# Changes to a minibinder for Nematocida RPABC3

The target is RPABC3, a subunit of DNA-directed RNA polymerases I, II, and III, from Nematocida.

Target sequence: MQIFVNSFTLSDIDVDGKAFDEVSRGVFTNESTTLIMDYHAGLFNHKKMDKVNIALFSEEADFTEKDIPEKYAYLMGNGIVYETKTNGNRQTIDISFSGLLVSLDIDAGIIKDINNCKRLYIGVEGAQQHKNHK

Starting minibinder sequence: MELLKLKAKFKDKDGDEIDVKADATVDGNILFVDLIVEKAGRAFELLLISEIDEDDDFEDAAEDVINDFLMRFFPGITEPINFEKVLLKLQ

Folding the sequences together gives this model.
Amino acid sequence: MQIFVNSFTLSDIDVDGKAFDEVSRGVFTNESTTLIMDYHAGLFNHKKMDKVNIALFSEEADFTEKDIPEKYAYLMGNGIVYETKTNGNRQTIDISFSGLLVSLDIDAGIIKDINNCKRLYIGVEGAQQHKNHK
Amino acid sequence: MELLKLKAKFKDKDGDEIDVKADATVDGNILFVDLIVEKAGRAFELLLISEIDEDDDFEDAAEDVINDFLMRFFPGITEPINFEKVLLKLQ
Repeated sequence: MQIFVNSFTLSDIDVDGKAFDEVSRGVFTNESTTLIMDYHAGLFNHKKMDKVNIALFSEEADFTEKDIPEKYAYLMGNGIVYETKTNGNRQTIDISFSGLLVSLDIDAGIIKDINNCKRLYIGVEGAQQHKNHK
Repeated sequence: MELLKLKAKFKDKDGDEIDVKADATVDGNILFVDLIVEKAGRAFELLLISEIDEDDDFEDAAEDVINDFLMRFFPGITEPINFEKVLLKLQ
């Protein structure tokens, strides 16, 4: 079940350097939300300042790859929420995909019942554009 | 210290080409598998973590963990896959 989707700009990559050659840390932003994500650099095809759509899916009984729309070409799975914080009108949600970390800073109340999700999947697609491909 | 590399390329029951690559290591009694599956232009990246018994064979345990996940998550994979395996000793 899709529990979140939004459009972002990949604003920065590896701001603090890399701990591992095959893993990058991207900062994804829009006017209301910041998402920081570790990803496999060899498989992730988006560059700094690219626009992307990012979605979260909650695992349900009988959840398979067919429950994730095919447009999401890069996926990480088996994510578990390990921390949530609320500070005023903001919520931070920290998710571990078996050691690859995602941190989402968002308006409180946008994602309901995140702590009841068993396992999460995150998917990324290009939001648009083809000016760079012309 | 040992690194097991596993790979397989096959077609699922629907005819889609599946490319599986994995790196497996053991730390104490914990098996870690960095699994990458490519299917139909999509890339799935997962870290699989499993506890193993001290008398479990490392290579068999890695194959079992990968096959159990593949058959649960990819409906077109209906039976266990035989992997090409290379065991590397890391200095």

All structures and binding effects described here are computed predictions rather than measurements.

## 1. Leucine 47 to proline

In the starting design, Leu47 on binder strand 4 rests against target Ser98 and hydrogen-bonds to it through the binder's backbone. Does proline raise, lower or preserve binding?

It lowers predicted binding sharply, and no reliable pose emerges. Proline has no backbone NH and restricts the chain's shape, which this version of the binder may be unable to accommodate. The starting design remains the current lead.

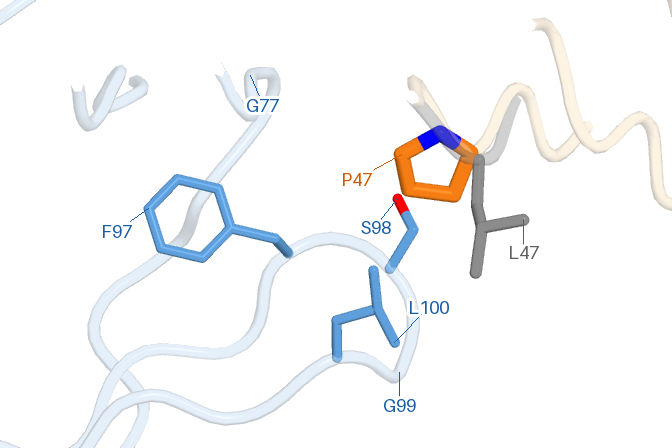
Leucine 47 to proline, overlaid on the earlier pose, with the old side chain gray, the new one orange and target residues, including Phe97, Ser98 and Leu100, blue. Throughout, dashed lines are the polar contacts of just the one model drawn; only those that persist from model to model count as bonds in the text.

## 2. Proline 75 to lysine

Pro75, in a binder loop, lies against target Thr64 and Lys66. How does lysine alter the interaction?

The modelled interaction is greatly diminished, and the binder's placement becomes uncertain. A positive charge beside target Lys66 may be unwelcome, so repulsion is a plausible cause. Proline stays.

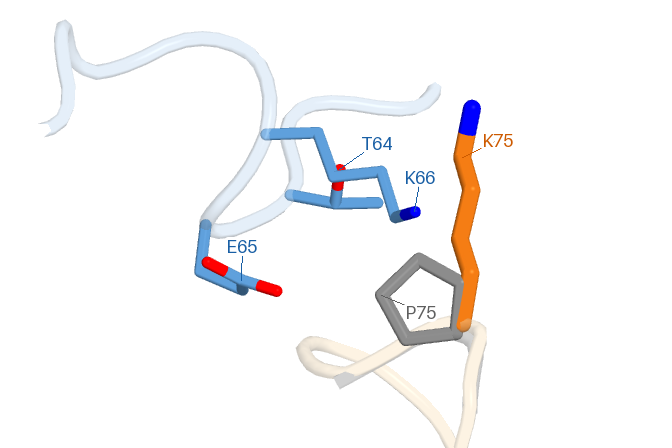
Proline 75 to lysine, overlaid on the earlier pose beside target Thr64, Glu65 and Lys66.

## 3. Arginine 72 to histidine

Arg72, on binder helix 1, sits near another positive residue, target Arg119. What happens to binding with histidine here?

Very little, by prediction. His72 only grazes target Asp62, Phe63 and Thr64, while binder Arg42 loses its packing against target Leu75. Removing the like-charge pairing seems to bring no net benefit, and the change is not kept.

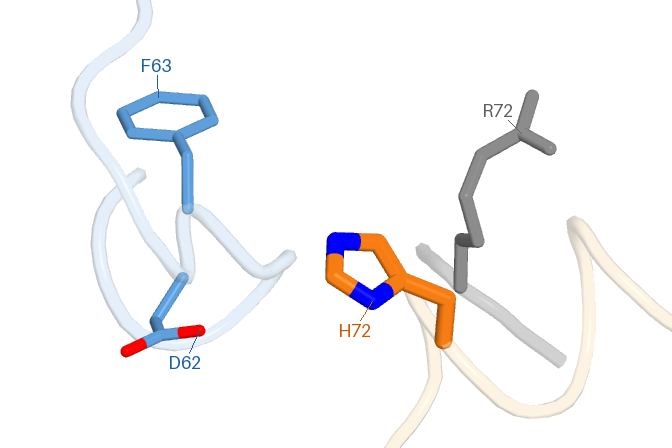
Arginine 72 to histidine, with target Asp62 and Phe63.

## 4. Glycine 41 to valine

Gly41, in the binder loop before strand 4, just brushes target Ala73. What does valine do to binding?

It impairs predicted binding. The binder takes a different pose, in which Val41 makes no lasting target contact. Glycine permits backbone angles that branched valine resists, so the loop's shape may be the issue. The current lead stands.

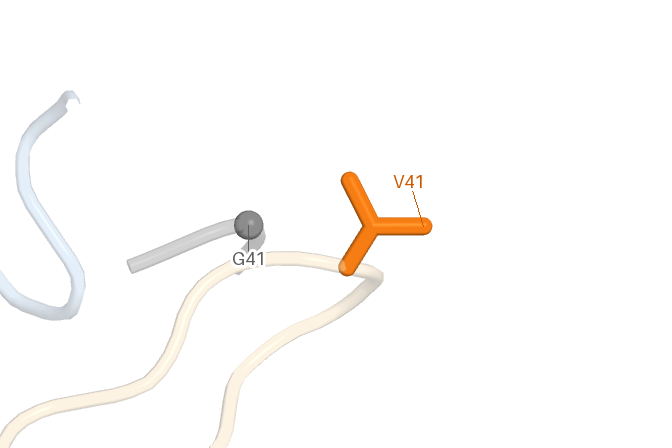
Glycine 41 to valine, with the old binder overlaid on the new pose and no target residue near enough to draw.

## 5. Lysine 39 to tyrosine

Lys39, on binder strand 3, forms a salt bridge with target Glu65. Does tyrosine favour or disfavour binding?

It is predicted to disfavour binding strongly, leaving no trustworthy pose. A neutral ring cannot pair with glutamate as a positive amine does, which probably contributes. Lysine is retained.

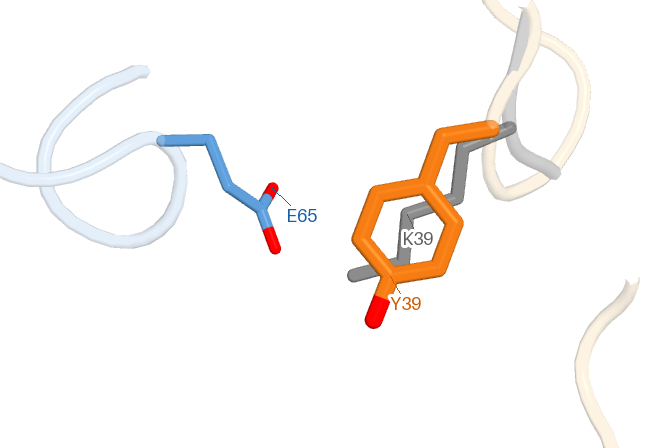
Lysine 39 to tyrosine, overlaid on the earlier pose beside target Glu65.

## 6. Phenylalanine 73 to tyrosine

Phe73, on binder helix 1, nestles among target Phe63, Thr64, Glu65 and Tyr121, and shares a backbone hydrogen bond with Glu65. What is the impact of tyrosine?

Strongly negative, according to the prediction, with no dependable pose. Tyrosine adds only a hydroxyl, so the site may lack either the room or a bonding partner for it. The candidate is set aside.

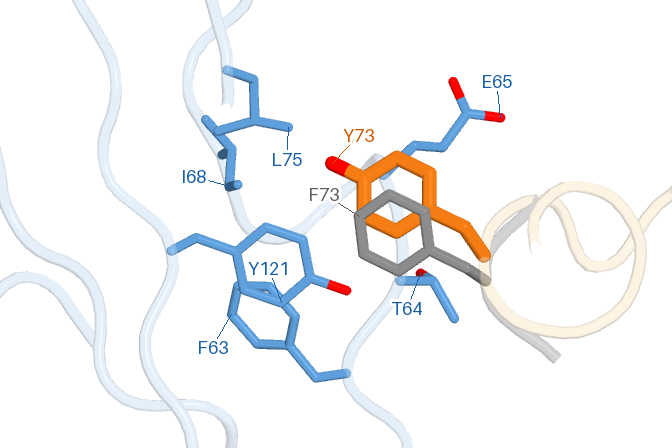
Phenylalanine 73 to tyrosine, among target Phe63, Thr64, Glu65, Ile68, Leu75 and Tyr121.

## 7. Phenylalanine 74 to asparagine

The binder's loop residue Phe74 leans on target Glu65. Does asparagine raise, lower or preserve binding?

It lowers computed binding a great deal, and the complex is too uncertain to inspect. A small polar amide probably cannot replace the ring's broad packing surface. Phe74 stays.

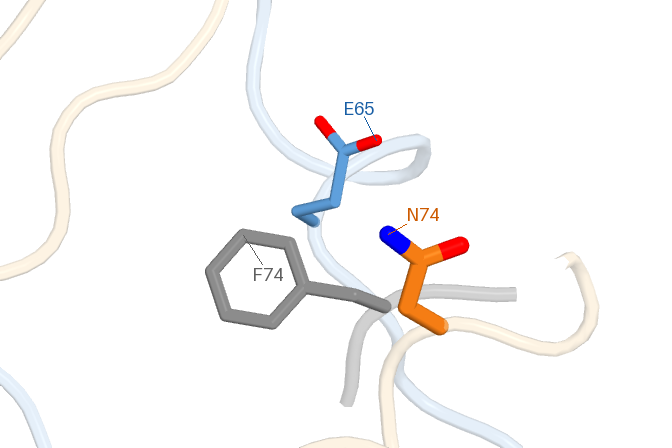
Phenylalanine 74 to asparagine, overlaid on the earlier pose beside target Glu65.

## 8. Phenylalanine 73 to isoleucine

Binder Phe73 meets the aromatic target residues Phe63 and Tyr121, along with Thr64 and Glu65. How does isoleucine alter the interaction?

The predicted interaction is much diminished, with no convincing placement. Hydrophobic character alone appears insufficient, perhaps because isoleucine lacks the reach and flat face of the ring. The current lead is unchanged.

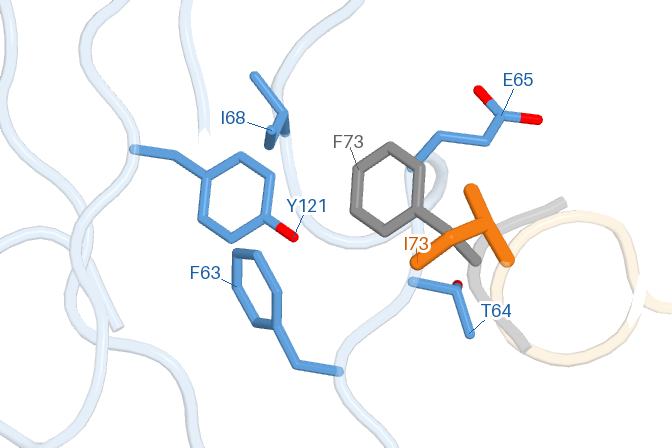
Phenylalanine 73 to isoleucine, overlaid on the earlier pose near target Phe63, Glu65 and Tyr121.

## 9. Leucine 46 to lysine

Leu46, on binder strand 4, covers target Gly77 and Asn78. What happens with lysine in its place?

Predicted binding gets weaker. Lys46 still touches target Asn78 and hydrogen-bonds to Tyr121, but leaves Gly77. Binder Glu45 loses its hydrogen bond to target Tyr74, and binder Arg72 no longer sits near target Arg119. The new bond apparently fails to repay the lost packing and bonding, so leucine remains.

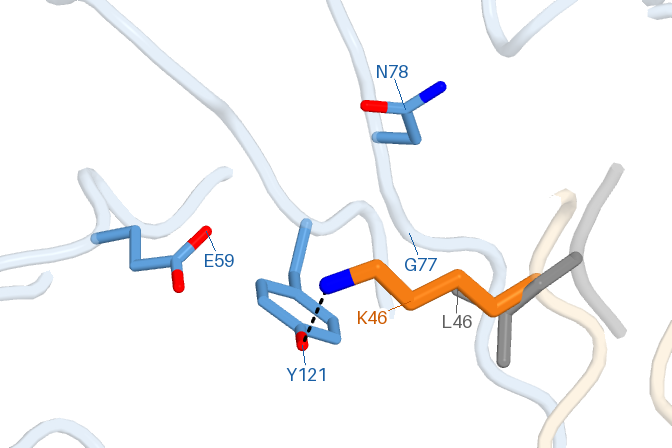
Leucine 46 to lysine, with target Glu59, Gly77, Asn78 and Tyr121.

## 10. Phenylalanine 73 to asparagine

What does asparagine do to binding when it replaces binder Phe73 against target Phe63, Thr64, Glu65 and Tyr121?

It severely impairs modelled binding and yields no credible pose. Together with the tyrosine and isoleucine candidates, this suggests that the site needs both the shape and the nonpolar character of phenylalanine, which is kept.

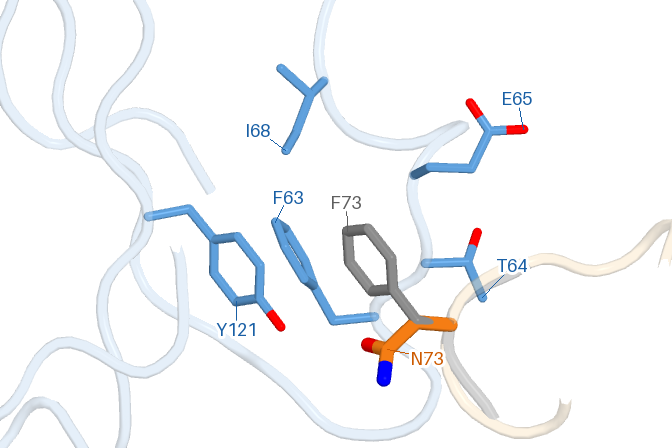
Phenylalanine 73 to asparagine, overlaid on the earlier pose near target Phe63, Glu65 and Tyr121.

## 11. Leucine 47 to tyrosine

Binder Leu47 contacts target Ser98 through packing and a backbone hydrogen bond. Does tyrosine favour or disfavour binding?

It favours binding in the prediction. Tyr47 lies against target Phe97, Ser98 and Leu100, and its backbone now bonds to Asn78. Binder Leu46 also reaches target Tyr121, although binder Arg42 slips off target Leu75. The gain could come from wider packing or from a reseated strand end. This candidate becomes the current lead.

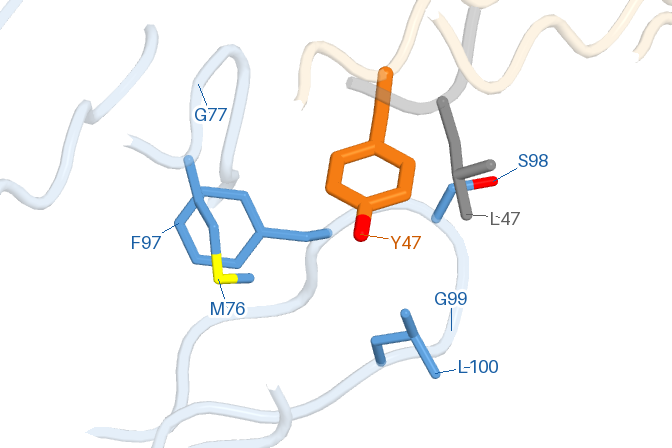
Leucine 47 to tyrosine, with target residues including Phe97, Ser98 and Leu100.

## 12. Glutamate 45 to valine

In the current lead, Glu45 on strand 4 touches target His40 and pairs its backbone with target Leu75 and Gly77. What is the impact of valine?

Positive, by prediction. Val45 preserves the backbone pairing and settles against target Tyr74 and Met76, while binder Tyr47 loses touch with target Leu100. Valine suits strands, and an uncharged side chain probably fits these largely hydrophobic neighbours better. Val45 joins Tyr47 in the current lead.

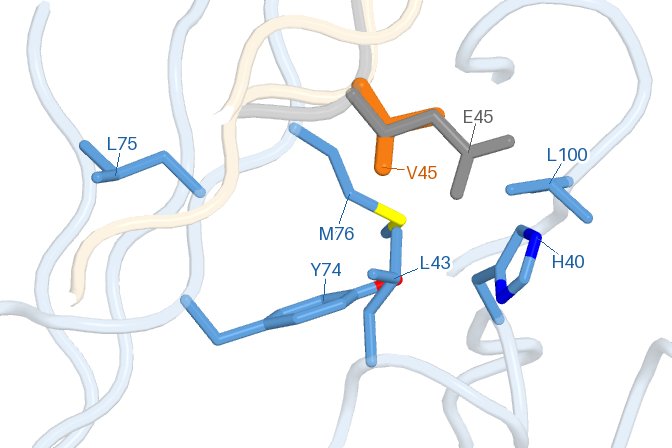
Glutamate 45 to valine, with target residues including His40, Tyr74 and Met76.

## 13. Tyrosine 47 to valine

Binder Tyr47 now rests on target Ser98, with its backbone bonded to target Asn78. Does valine raise, lower or preserve binding?

It roughly preserves predicted binding. Val47 makes both of those contacts, and binder Lys39 adds packing against target Glu65. The ring thus seems dispensable in this setting, where the backbone bond may matter more. With no clear gain, the current lead keeps tyrosine.

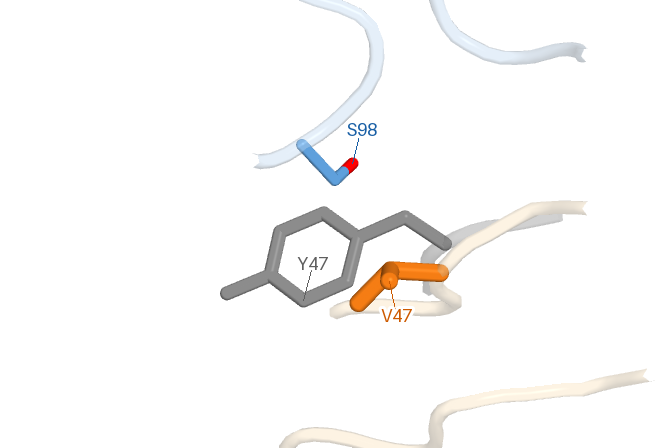
Tyrosine 47 to valine, beside target Ser98.

## 14. Arginine 42 to tyrosine and arginine 72 to histidine

Arg42, on binder strand 4, forms a salt bridge with target Glu65, hydrogen-bonds to the backbone of target Pro69 and Tyr72, and lies along Glu70 and Ala73. Binder Arg72 only skims target Phe63 and Thr64. How do the two changes alter the interaction?

The computed interaction is greatly diminished, with no reliable pose. Histidine 72 alone makes little difference in the starting design, so losing the charge and hydrogen bonds of Arg42 is the likelier cause, though that change is not tested separately. Neither is kept.

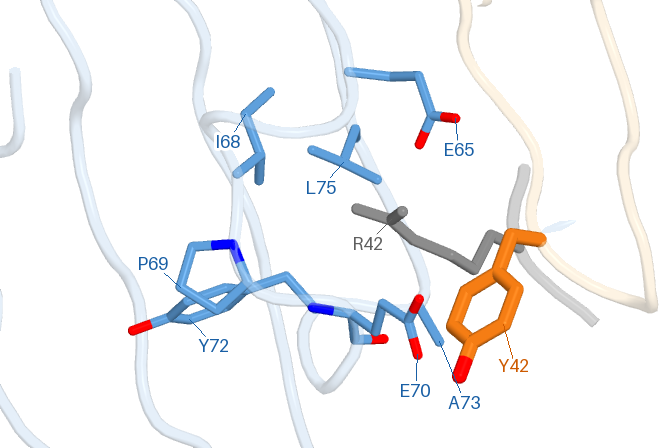
Arginine 42 to tyrosine, overlaid on the earlier pose near target Glu65, Pro69 and Tyr72.

## 15. Proline 75 to isoleucine

Binder Pro75 still sits against target Thr64 and Lys66. What happens if it becomes isoleucine?

Predicted binding is roughly unchanged. Ile75 keeps both contacts and adds a backbone hydrogen bond to target Glu65. However, Glu65 loses its salt bridge with binder Arg42 and its packing with binder Phe44. These effects may cancel, and proline stays.

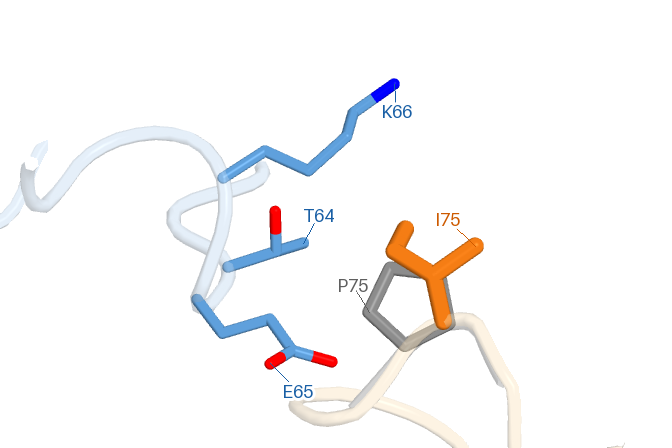
Proline 75 to isoleucine, with target Thr64, Glu65 and Lys66.

## 16. Phenylalanine 44 to tryptophan and tyrosine 47 to proline

On binder strand 4, Phe44 touches target Glu65 and Leu75, while Tyr47 touches target Ser98 and bonds through its backbone to Asn78. What does this pair of changes do to binding?

It enhances predicted binding. Trp44 keeps the old contacts and extends to target Ile68 and Tyr121. Pro47 retains the Asn78 bond and fits against target Phe97 and Ser98. Binder Lys39 and Arg42 gain packing with target Glu65 and Leu75, respectively.

The larger ring may fill its site better, but neither change can be credited alone. Proline's contrast with the first candidate suggests that context matters: here the backbone already bonds to Asn78, in a way proline can maintain. Both changes enter the current lead.

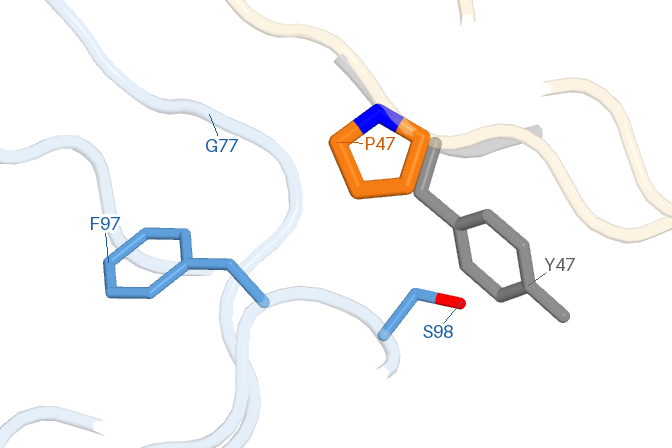
Tyrosine 47 to proline, with target Gly77, Phe97 and Ser98.

## 17. Proline 75 to leucine

Does leucine favour or disfavour binding when it replaces binder Pro75 against target Thr64 and Lys66?

It does neither appreciably, by prediction. The leucine holds both contacts and gains a backbone hydrogen bond to target Glu65, which loses its salt bridge with binder Arg42 and its packing with binder Lys39. As with isoleucine, this looks like an even trade, and the change is not adopted.

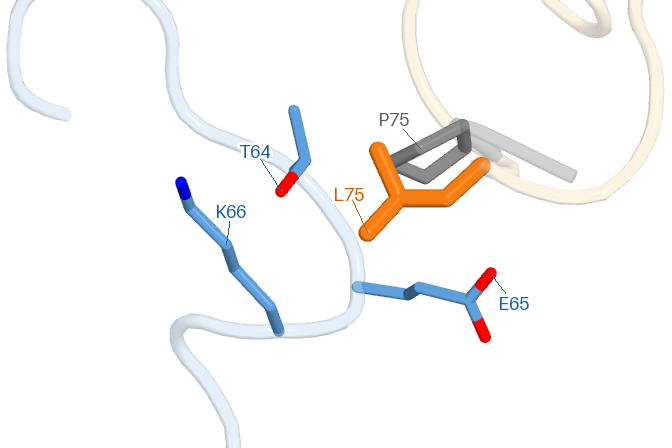
Proline 75 to leucine, with target Thr64, Glu65 and Lys66.

## 18. Valine 45 to phenylalanine

Binder Val45 contacts target Tyr74 and Met76, with backbone bonds to target Leu75 and Gly77. What is the impact of phenylalanine?

Negligible, according to the prediction. Phe45 keeps the backbone bonds and the Met76 contact, but exchanges target Tyr74 for Phe97 and Leu100. The extra bulk seems to relocate the packing without improving it. Valine stays.

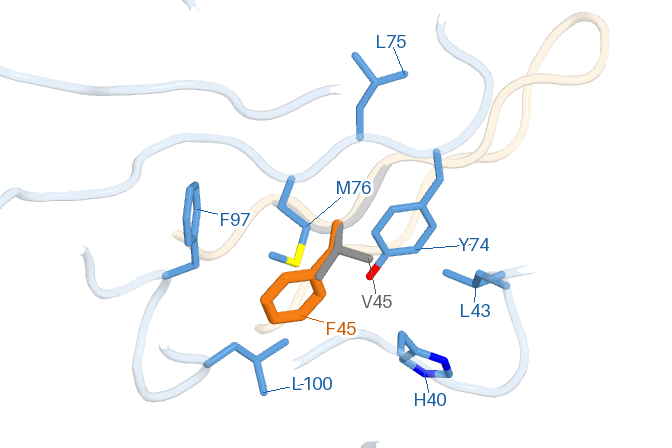
Valine 45 to phenylalanine, with target residues including Tyr74, Met76, Phe97 and Leu100.

## Which design ranks best?

Candidate 16 does, with predicted binding far better than the start. It carries phenylalanine 44 to tryptophan, glutamate 45 to valine and leucine 47 to proline, and its interface is modelled with confidence.

Final sequence: MELLKLKAKFKDKDGDEIDVKADATVDGNILFVDLIVEKAGRAWVLPLISEIDEDDDFEDAAEDVINDFLMRFFPGITEPINFEKVLLKLQ

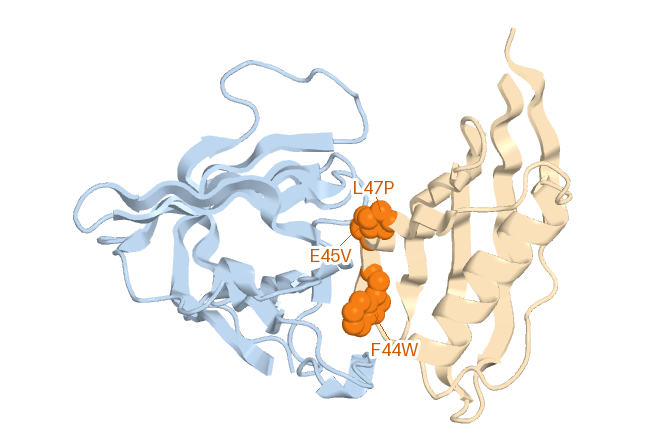
The whole final complex, with the target pale blue, the binder pale orange and the side chains that differ from the start as orange spheres.

## What does this target want from a binder?

The predictions favour a binder strand whose backbone, at positions 43 and 45, pairs with target Ala73, Leu75 and Gly77. Along it, they favour an aromatic residue at 44, a hydrophobic one at 45, and leucine over lysine at 46. Position 47 accepts tyrosine, valine or proline in designs where its backbone bonds to target Asn78.

Around target Glu65, they favour positive binder side chains at 39 and probably 42, and phenylalanine at 73 and 74. Binder position 75 accepts nonpolar proline, isoleucine or leucine, while arginine and histidine serve about equally at 72.

The binder changes to avoid, by prediction, are replacing Phe73 even with tyrosine, putting a small polar residue at 74, placing lysine at 75, swapping a salt-bridging residue for tyrosine, and exchanging Gly41 for valine. Proline at 47 calls for care, since it is very costly on its own in the starting design but accommodated alongside Trp44 and Val45.